Q: The target is diaminopimelate epimerase from Bacteroidota.

Target sequence: MKLKFYKYQGTGNDFVMIDNRDKEVSKNDTKLINHLCDRKFGIGADGLILLENSEDPEDDFKMVYFNADGNESSMCGNGGRCLVAFANFLGIIKDSARFTAIDGVHKASIEGDVVSLKMQNVESISENEDFIFLDTGSPHHILFTENVNKVDIKKEGSAIRYSERYKANNGTNVNFVEAIAKDTFSVRTYERGVEDETLSCGTGVTAVALAAFKSSKTNSNKVKLVTPGGKLSVSFKETEKGFSDVWLSGPAEFVFKGEIVC

Starting minibinder: MDNTATLHVQTLDGTEITYEIPLSTVRRFLRLLEEAEPEYPVVRLYLGGRPVSVLRVSPESAARVAREFRRQLRRHGIPYR

The predicted pose of the binder on its target:
């Protein structure tokens, strides 16, 4: 089998992109997908994304996302940004997109190499003196600290993730945050399911931005987030019940393309 | 449309990969390393200093890939590290 591929990356996460509108790649071919993501014998990537035609006439395309192990998973924000950039490259969209993934409908816009994804509204925020908790598509525990680079993320993150507080919900992601400039925060995230620090987490930086506003660490409705994987921004509108019009913006970068015979 | 460097790699398991890498990004994102050790020859591709591929190849394939890549970069006036 000969396949054309494109490699994209978003804030430290890399993805194999395949134009699968002709359905040449079966989503059930777990071994093929795992092989394509293999860094030793394949293209190499954290995940693989098939761009397909959608059955919904309102959609511009359909996203099928796989982890590197070849199993289908929910839309990843970094992967979603990369797919929008890829759809733009293919000429499917010009500056906005509506697409369906396994977890539902998503909306986006693109300008240059920056993609903005529309995030869920947030209506419930738990706040106390020590931490803030909210769900932005996944659960996030937010801690503000004076020096995020001194935090042992894996040790301190896992302690909170496995604490009695979160046992009923099977844990939480944990974000350690330092204000580093006006409306700008450095973020390091312990990601549930990975069980370690990640380079960037889109739902996590979204949660941090809203938490910073809610706790008066910023009065701006546009917030900059600096992660180990790169820079992201979040915009939002405050409502009576929480936040709406929440947008996560970040780069999506073409790396290389090619062909594989396997 | 674009000036690209092309890599043709055959892995030890017989997989064939052709990469087309934009010259504008090669210095920033990718570095090809050839290791001449007979037991463990590899072709490494880097993204921002992180090795994103460590392709298992024969020694002959590693040498051929390195020579062709360097030739293409010299043709386009790009220093290779």
């Amino acid at each position: 089998m000969k396949l054309k591929f494109y490699k994209y990356q978003g804030t430290g996460n890399d993805f194999v992109m395949i134009d699968n509108r002709d359905k040449e790649v079966s989503k059930n071919d777990t071994k093929l997908i795992n092989h394509l993501c293999d860094r030793k014998f394949g293209i190499g990537a954290d995940g693989l994304i098939l761009l397909e035609n959608s059955e919904d006439p309102e959609d511009d395309f359909k996203m099928v996302y796989f982890n590197a192990d070849g199993n289908e998973s929910s839309m990843c924000g970094n992967g979603g940004r990369c797919l929008v950039a890829f759809a733009n490259f293919l000429g499917i969209i010009k500056d906005s997109a509506r697409f369906t993934a396994i977890d539902g409908v998503h909306k986006a816009s693109i300008e240059g190499d920056v993609v903005s994804l529309k995030m869920q509204n947030v209506e419930s925020i738990s706040e106390n003196e020590d931490f803030i908790f909210l769900d932005t598509g996944s659960p996030h525990h937010i801690l503000f600290t004076e020096n995020v680079n001194k935090v042992d993320i894996k040790k301190e993150g896992s302690a909170i993730r496995y604490s009695e507080r979160y046992k009923a919900n099977n844990g939480t992601n944990v974000n350690f945050v330092e204000a580093i400039a006006k409306d700008t925060f450095s973020v390091r995230t312990y990601e549930r399911g990975v069980e370690d620090e990640t380079l960037s987490c889109g739902t996590g930086v979204t949660a941090v931005a809203l938490a910073a506003f809610k706790s008066s660490k910023t009065n701006s409705n546009k917030v900059k987030l600096v992660t180990p994987g790169g820079k992201l921004s979040v915009s939002f509108k405050e409502t009576e019940k929480g936040f709406s019009d929440v947008w996560l913006s970040g780069p999506a970068e073409f790396v290389f393309k090619g062909e594989i015979v396997c | 449309m674009d000036n690209t460097a092309t890599l043709h790699v055959q892995t030890l398991d017989g997989t064939e990969i052709t990469y087309e890498i934009p010259l504008s990004t090669v210095r920033r994102f990718l570095r090809l390393l050839e290791e001449a050790e007979p037991e463990y020859p590899v072709v490494r591709l880097y993204l921002g200093g992180r090795p994103v591929s460590v392709l298992r190849v024969s020694p002959e394939s590693a040498a051929r890939v390195a020579r062709e890549f360097r030739r293409q970069l010299r043709r386009h006036g790009i220093p290779y590290r």

All structures and binding effects here are computed, not measured, and may be mistaken.

In the binder, Leu12 grazes target Phe41, and Glu16 pairs its backbone with target Val261. Is predicted binding weaker or stronger with Leu12Ile/Glu16Ile?

A: Much weaker. Ile16 keeps the pairing and rests against Val261, but Ile12 has no stable contact. Binder Ile21 also leaves target Phe256, and binder Arg56 loses its backbone bond to target Lys40. Either substitution could be responsible.

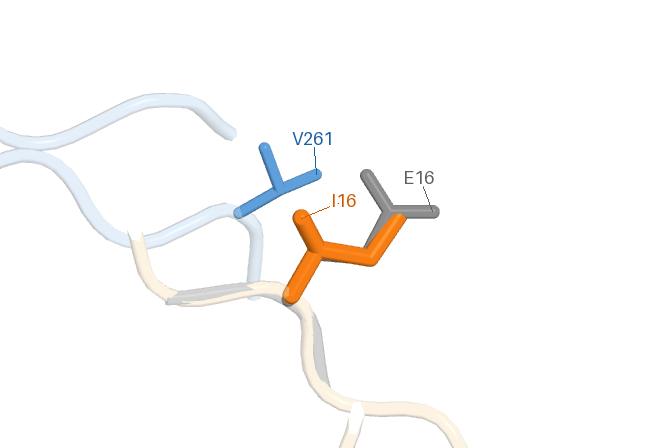
Glu16Ile beside target Val261, with the old side chain gray, the new one orange and target residues blue. Throughout, dashed lines are the polar contacts of just the one model drawn; the description keeps to bonds found in a majority of the models.

Q: Binder Pro22 lies against target Phe254, and binder Leu45 brushes target Phe256. True or false: Pro22Gly/Leu45Gln would boost predicted affinity.

A: False; predicted affinity goes down. Gln45 meets Phe256 and hydrogen-bonds to target Lys7 and the Ile43 backbone, but Gly22 makes no lasting contact, and binder Tyr19 leaves target Phe5. Lost packing may outweigh the new bonds.

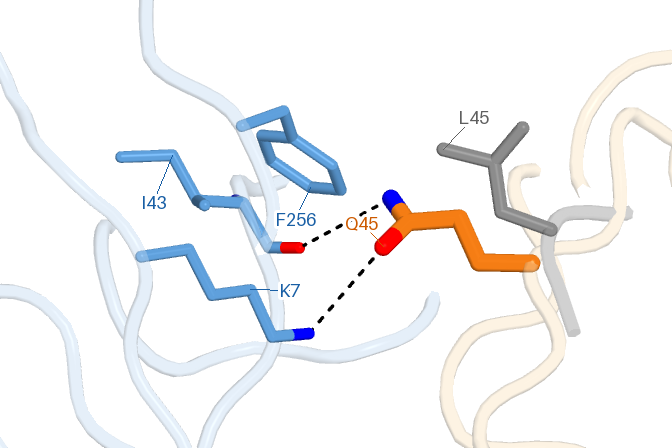
Leu45Gln with target Lys7, Ile43 and Phe256.

Q: Binder Ile21 touches target Phe256, while binder Arg50 bonds to the target's Gly12 backbone, near the like-charged Arg39. Does the Ile21Trp/Arg50Trp variant hold on as well in the model?

A: No, far less well. Trp21 still touches Phe256, and Trp50 reaches target Leu199, Pro228 and Gly229. However, binder residues 52 to 54 lose their hydrogen bonds to target Arg39 and Ile43, so the added bulk may displace that strand.

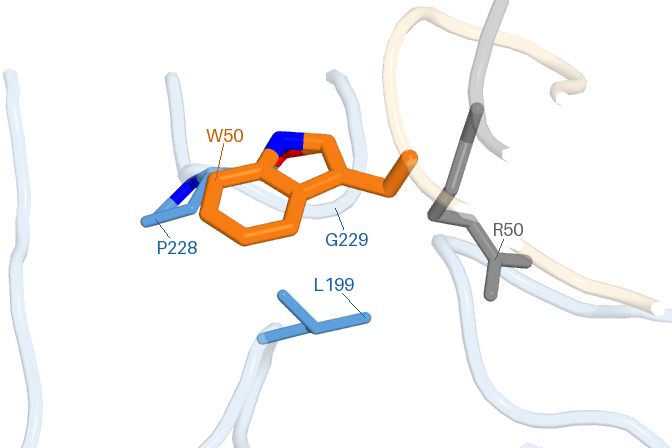
Arg50Trp with target Leu199, Pro228 and Gly229, the old binder laid onto the new pose.

Q: Binder Tyr19 sits against target Phe5 and Phe256. What happens to predicted binding with Tyr19Trp?

A: It gets much weaker, and no reliable bound arrangement emerges. Tryptophan's double ring is probably too large for the space beside these phenylalanines.

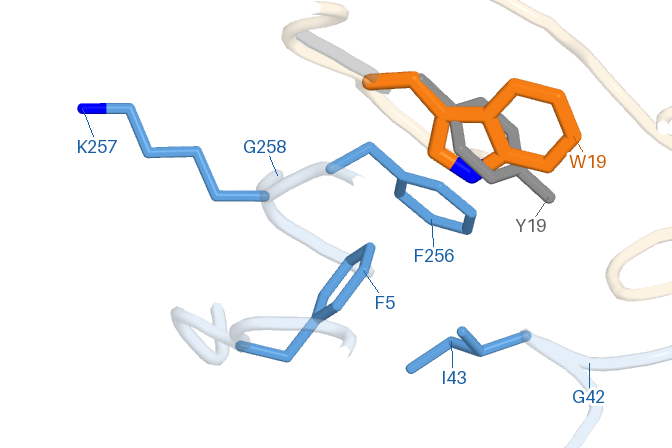
Tyr19Trp with nearby target residues, including Phe5 and Phe256.

Q: Binder Ile17 contacts target Phe5, Gly42 and Ile260, and binder Glu20 lies along target Lys257, backbones paired. Is predicted binding better after Ile17Leu/Glu20Leu, or not?

A: Not; it's much worse. Leu20 keeps the Lys257 contacts, but Leu17 trades Phe5 for target Ile43, and binder Ile21 leaves target Phe256. Leucine's different branching may fit poorly at 17, though the pair doesn't isolate that.

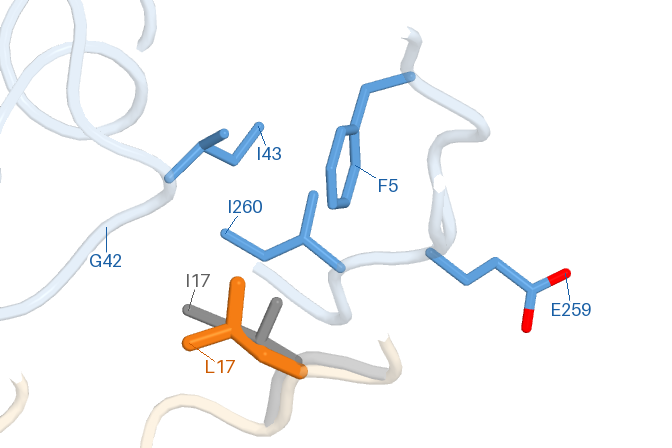
Ile17Leu among target Phe5, Gly42, Ile43, Glu259 and Ile260.

Q: Binder Leu30, in a helix, only skims target Phe256. How would you describe the predicted impact of Leu30Tyr?

A: Negligible, most likely. Tyr30 makes no persistent target contact, so this position seems peripheral.

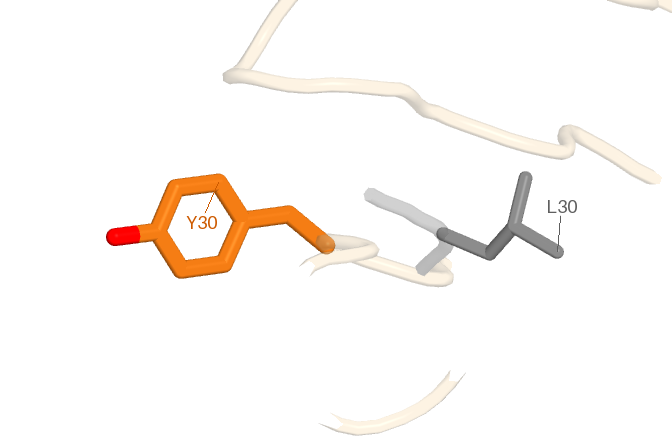
Leu30Tyr, the old binder laid onto the new pose, with no target residue close enough to draw.

Q: Binder Thr18 pairs its backbone with target Glu259, next to binder Tyr19 on target Phe5 and Phe256. Weaker or stronger in the model with Thr18Tyr/Tyr19Lys?

A: Much weaker, with no dependable placement on the target. Putting a charge on an aromatic patch is a plausible cause, but Tyr18 may contribute.

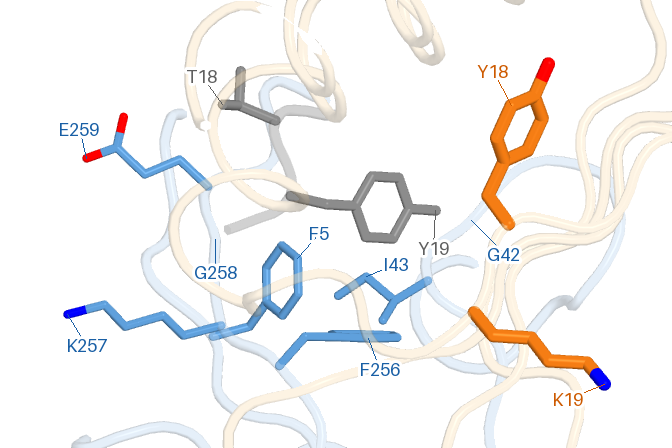
Thr18Tyr/Tyr19Lys laid onto the earlier pose, near target Phe5, Phe256 and Glu259.

Q: Binder Tyr19 touches those same phenylalanines, and binder Val52 bonds through its backbone to target Arg39. True or false: Tyr19Phe/Val52Gln would raise predicted affinity.

A: True, predicted affinity goes up, and this becomes the running best. Phe19 keeps both aromatic contacts without the hydroxyl. Gln52 retains the Arg39 bond, adds hydrogen bonds to target Lys7 and lies against target Val255 and Phe256. Binder Arg50 gains a bond to the target's Gly229 backbone, while binder Leu47 leaves target Gln9. Glutamine's reach and polar tip may explain the gain, but the two substitutions share the credit.

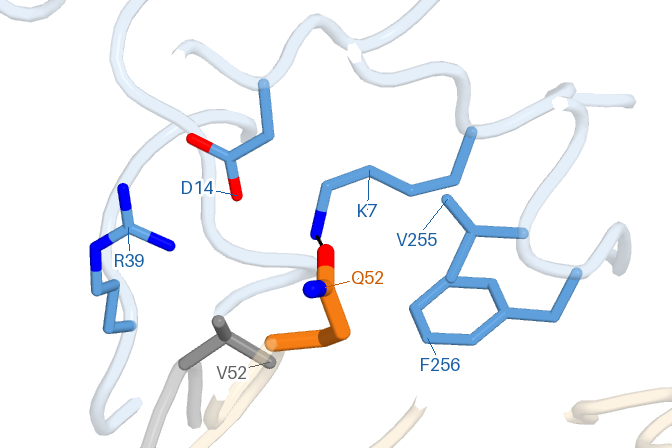
Val52Gln with target Lys7, Asp14, Arg39, Val255 and Phe256.

Q: In the new running best, binder Glu16 rests on target Val261, backbones paired. Does the Glu16Gln variant hold on as well in the model?

A: Yes, about as well, so the running best stays. Gln16 keeps both interactions, although binder Arg50 loses its packing on target Gly12 and Gly229. The charge at 16 appears dispensable.

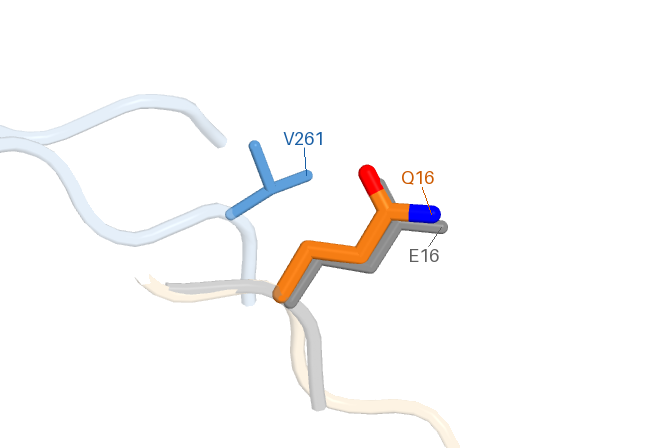
Glu16Gln beside target Val261.

Q: Binder Thr15 hydrogen-bonds to target His35 and the Phe41 backbone, and touches Ile260. Binder Leu55 lightly contacts the target loop from Arg39 to Gly42. What happens to predicted binding with Thr15Leu/Leu55Met?

A: It weakens sharply, leaving no trustworthy model of the complex. Leucine lacks threonine's hydrogen-bonding hydroxyl, which may matter, though Met55 could also be at fault.

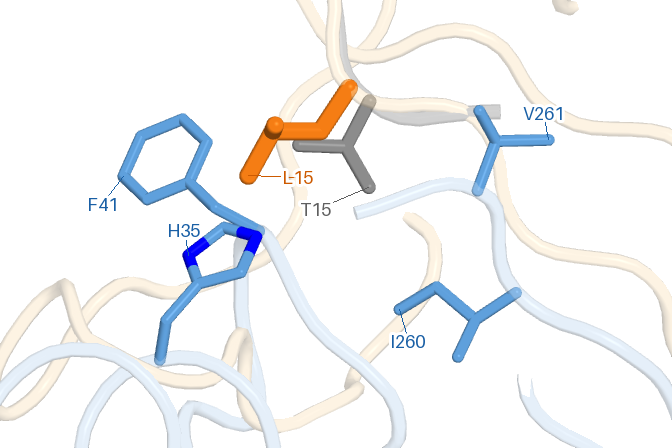
Thr15Leu laid onto the earlier pose, with target His35, Phe41, Ile260 and Val261.

Q: Binder Glu20 and Val54 lie against target Lys257 and Arg39 respectively, each with backbones paired. Is predicted binding better after Glu20Leu/Val54Glu, or not?

A: Not better; roughly unchanged, and neither is kept. Both pairings survive, and Leu20 still touches Lys257, though Glu54 no longer rests on Arg39. The backbone seems to matter most here, which points suspicion at Leu17 in the earlier Ile17Leu/Glu20Leu design.

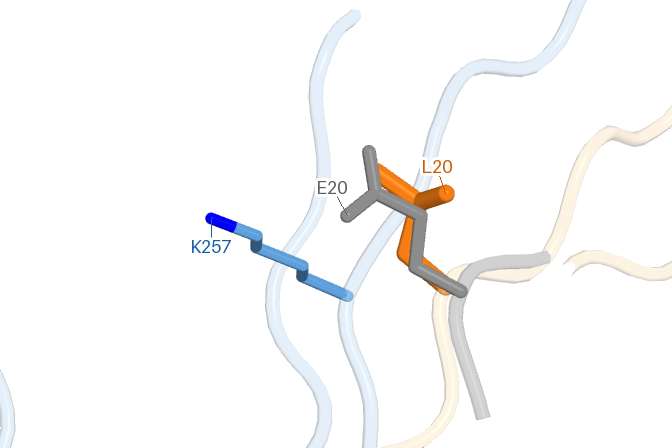
Glu20Leu beside target Lys257.

Q: Binder Arg50 touches target Gly12 and Gly229, bonding to the latter's backbone. How would you describe the predicted impact of Arg50Asp?

A: Strongly negative, most likely, with no convincing bound position. An acid might seem to suit nearby target Arg39, but aspartate probably lacks arginine's reach and cannot donate the same hydrogen bond.

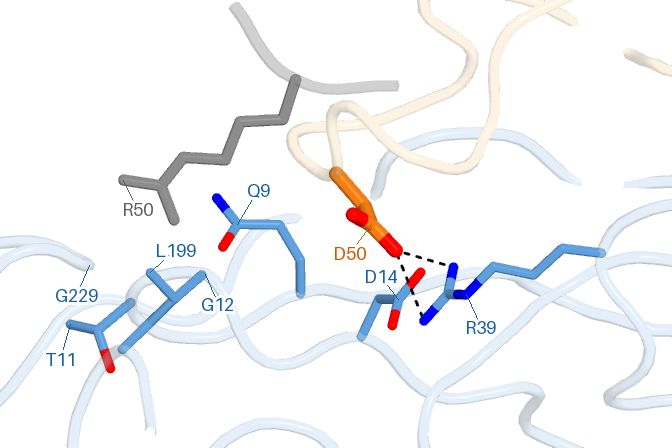
Arg50Asp with nearby target residues, including Gly12, Arg39 and Gly229.

Q: Binder Asp13 rests on target Phe41, and binder Leu55 skirts the same loop. Weaker or stronger in the model with Asp13Glu/Leu55Glu?

A: Much weaker, and the binder's placement becomes uncertain. A charge at 55 may disturb local packing, or a longer side chain at 13 may crowd Phe41; this design cannot separate them.

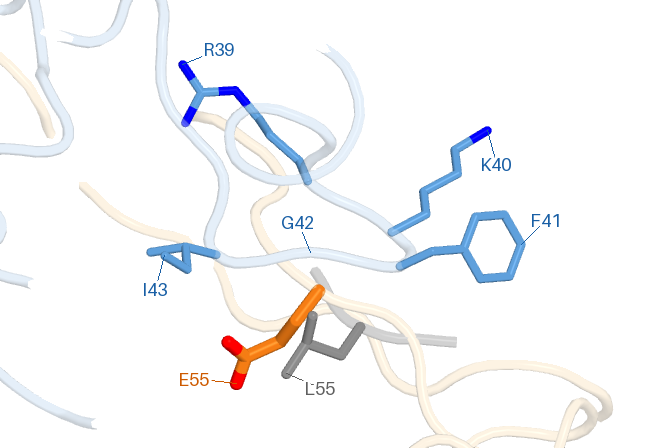
Leu55Glu laid onto the earlier pose, beside target residues Arg39 to Ile43.

Q: Binder Leu12 grazes target Phe41, while binder Thr15 bonds to that residue's backbone and to target His35. True or false: Leu12Phe/Thr15Met would boost predicted affinity.

A: False; predicted affinity falls steeply, with no reliable complex. Position 15 again loses its hydroxyl and gains bulk, suggesting a need for a small polar residue, but both designs that alter it carry another substitution.

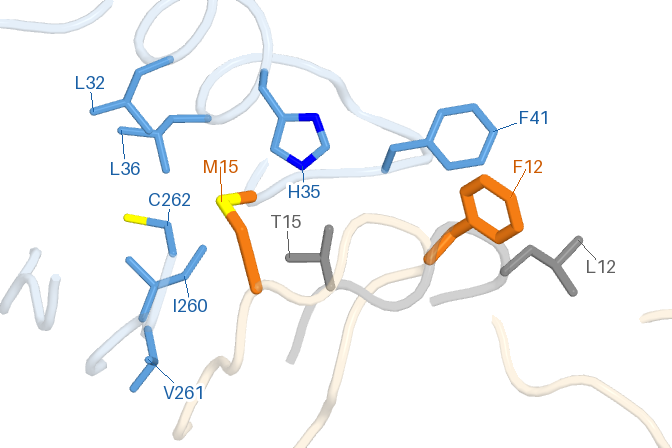
Leu12Phe/Thr15Met with nearby target residues, including His35, Phe41 and Ile260.

Q: Binder Ser53 hydrogen-bonds to the backbone of target Ile43. Does the Ser53Leu variant hold on as well in the model?

A: No, far less well. Leu53 touches target Phe256 but cannot make that bond. Binder Leu45 loses Phe256 and binder Arg50 loses target Gly229, while binder Pro22 gains target Phe254 and Phe256. The small hydroxyl probably anchors this strand in a way that extra hydrophobic contact cannot replace.

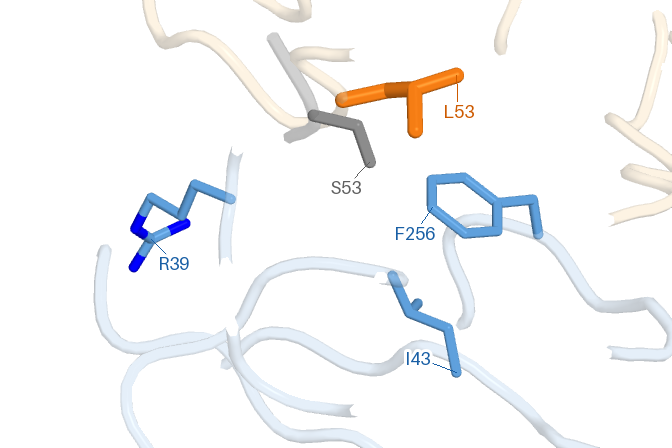
Ser53Leu with target Arg39, Ile43 and Phe256.

Q: Binder Leu47 lies on target Val255 and Phe256. What happens to predicted binding with Leu47Tyr?

A: It improves, giving a new running best. Tyr47 keeps Val255 and exchanges Phe256 for target Gln9 and Glu253. Binder Met1 picks up Phe256, and binder Arg50 moves from target Gly229 to Leu199. A broad ring with a polar tip plausibly suits this partly polar surface.

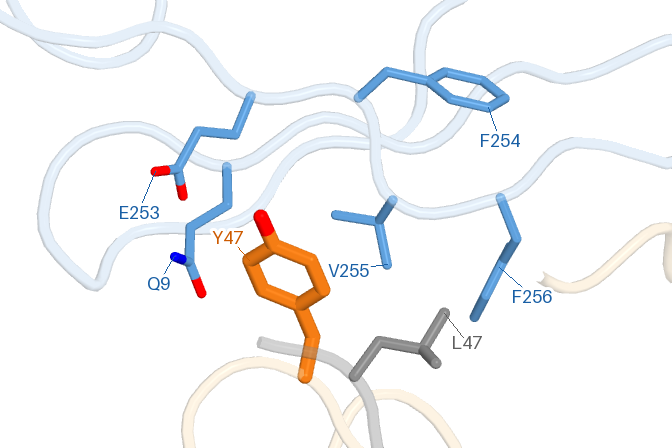
Leu47Tyr with target Gln9 and residues Glu253 to Phe256.

Q: Binder Ile17 nestles against target Phe5, Gly42 and Ile260. Is predicted binding better after Ile17Arg, or not?

A: Not; it's much worse, with no credible bound arrangement. A long, charged side chain probably cannot fit this hydrophobic site.

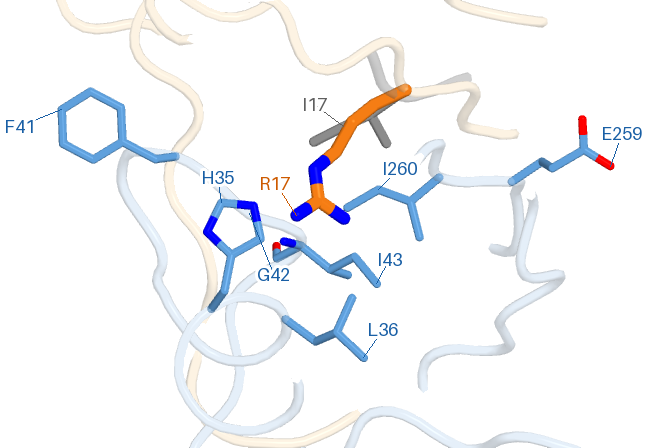
Ile17Arg laid onto the earlier pose, near target residues including Gly42, Ile43 and Ile260.

Q: Which design comes out best overall?

A: The one carrying Tyr19Phe/Leu47Tyr/Val52Gln. It is predicted to bind far better than the start, with a confidently modelled interface.

Final sequence: MDNTATLHVQTLDGTEITFEIPLSTVRRFLRLLEEAEPEYPVVRLYYGGRPQSVLRVSPESAARVAREFRRQLRRHGIPYR

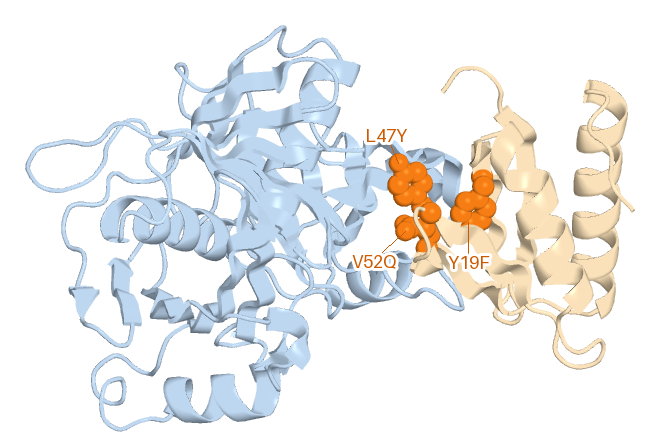
The final complex, with the target pale blue, the binder pale orange and side chains that differ from the start as orange spheres.

Q: What does this target want from a binder?

A: The predictions favor two backbone anchors. Binder positions 16, 18 and 20 pair with target Val261, Glu259 and Lys257, while 52, 54 and 56 bond to target Arg39 and Lys40. Side chains at 16, 20 and 54 appear to have some freedom.

Hydrophobic contacts look more shape-sensitive. The models favor binder Ile17 against target Phe5 and Ile260, and a single aromatic ring at 19 against target Phe5 and Phe256. Tyrosine at 47 suits the surface around target Val255.

Among the binder's polar residues, they favor Ser53 for the target's Ile43 backbone and the long Arg50 near target Gly12. Thr15 for target His35 and Gln52 for target Lys7 also look useful, though neither is changed alone.

The predictions argue against arginine at 17, tryptophan at 19, aspartate at 50 and leucine at 53. Less certainly, they discourage lysine at 19, bulky nonpolar residues at 15, and changes at 12 or 55. New contacts seldom seem to make up for disturbing the existing hydrogen bonds and close packing.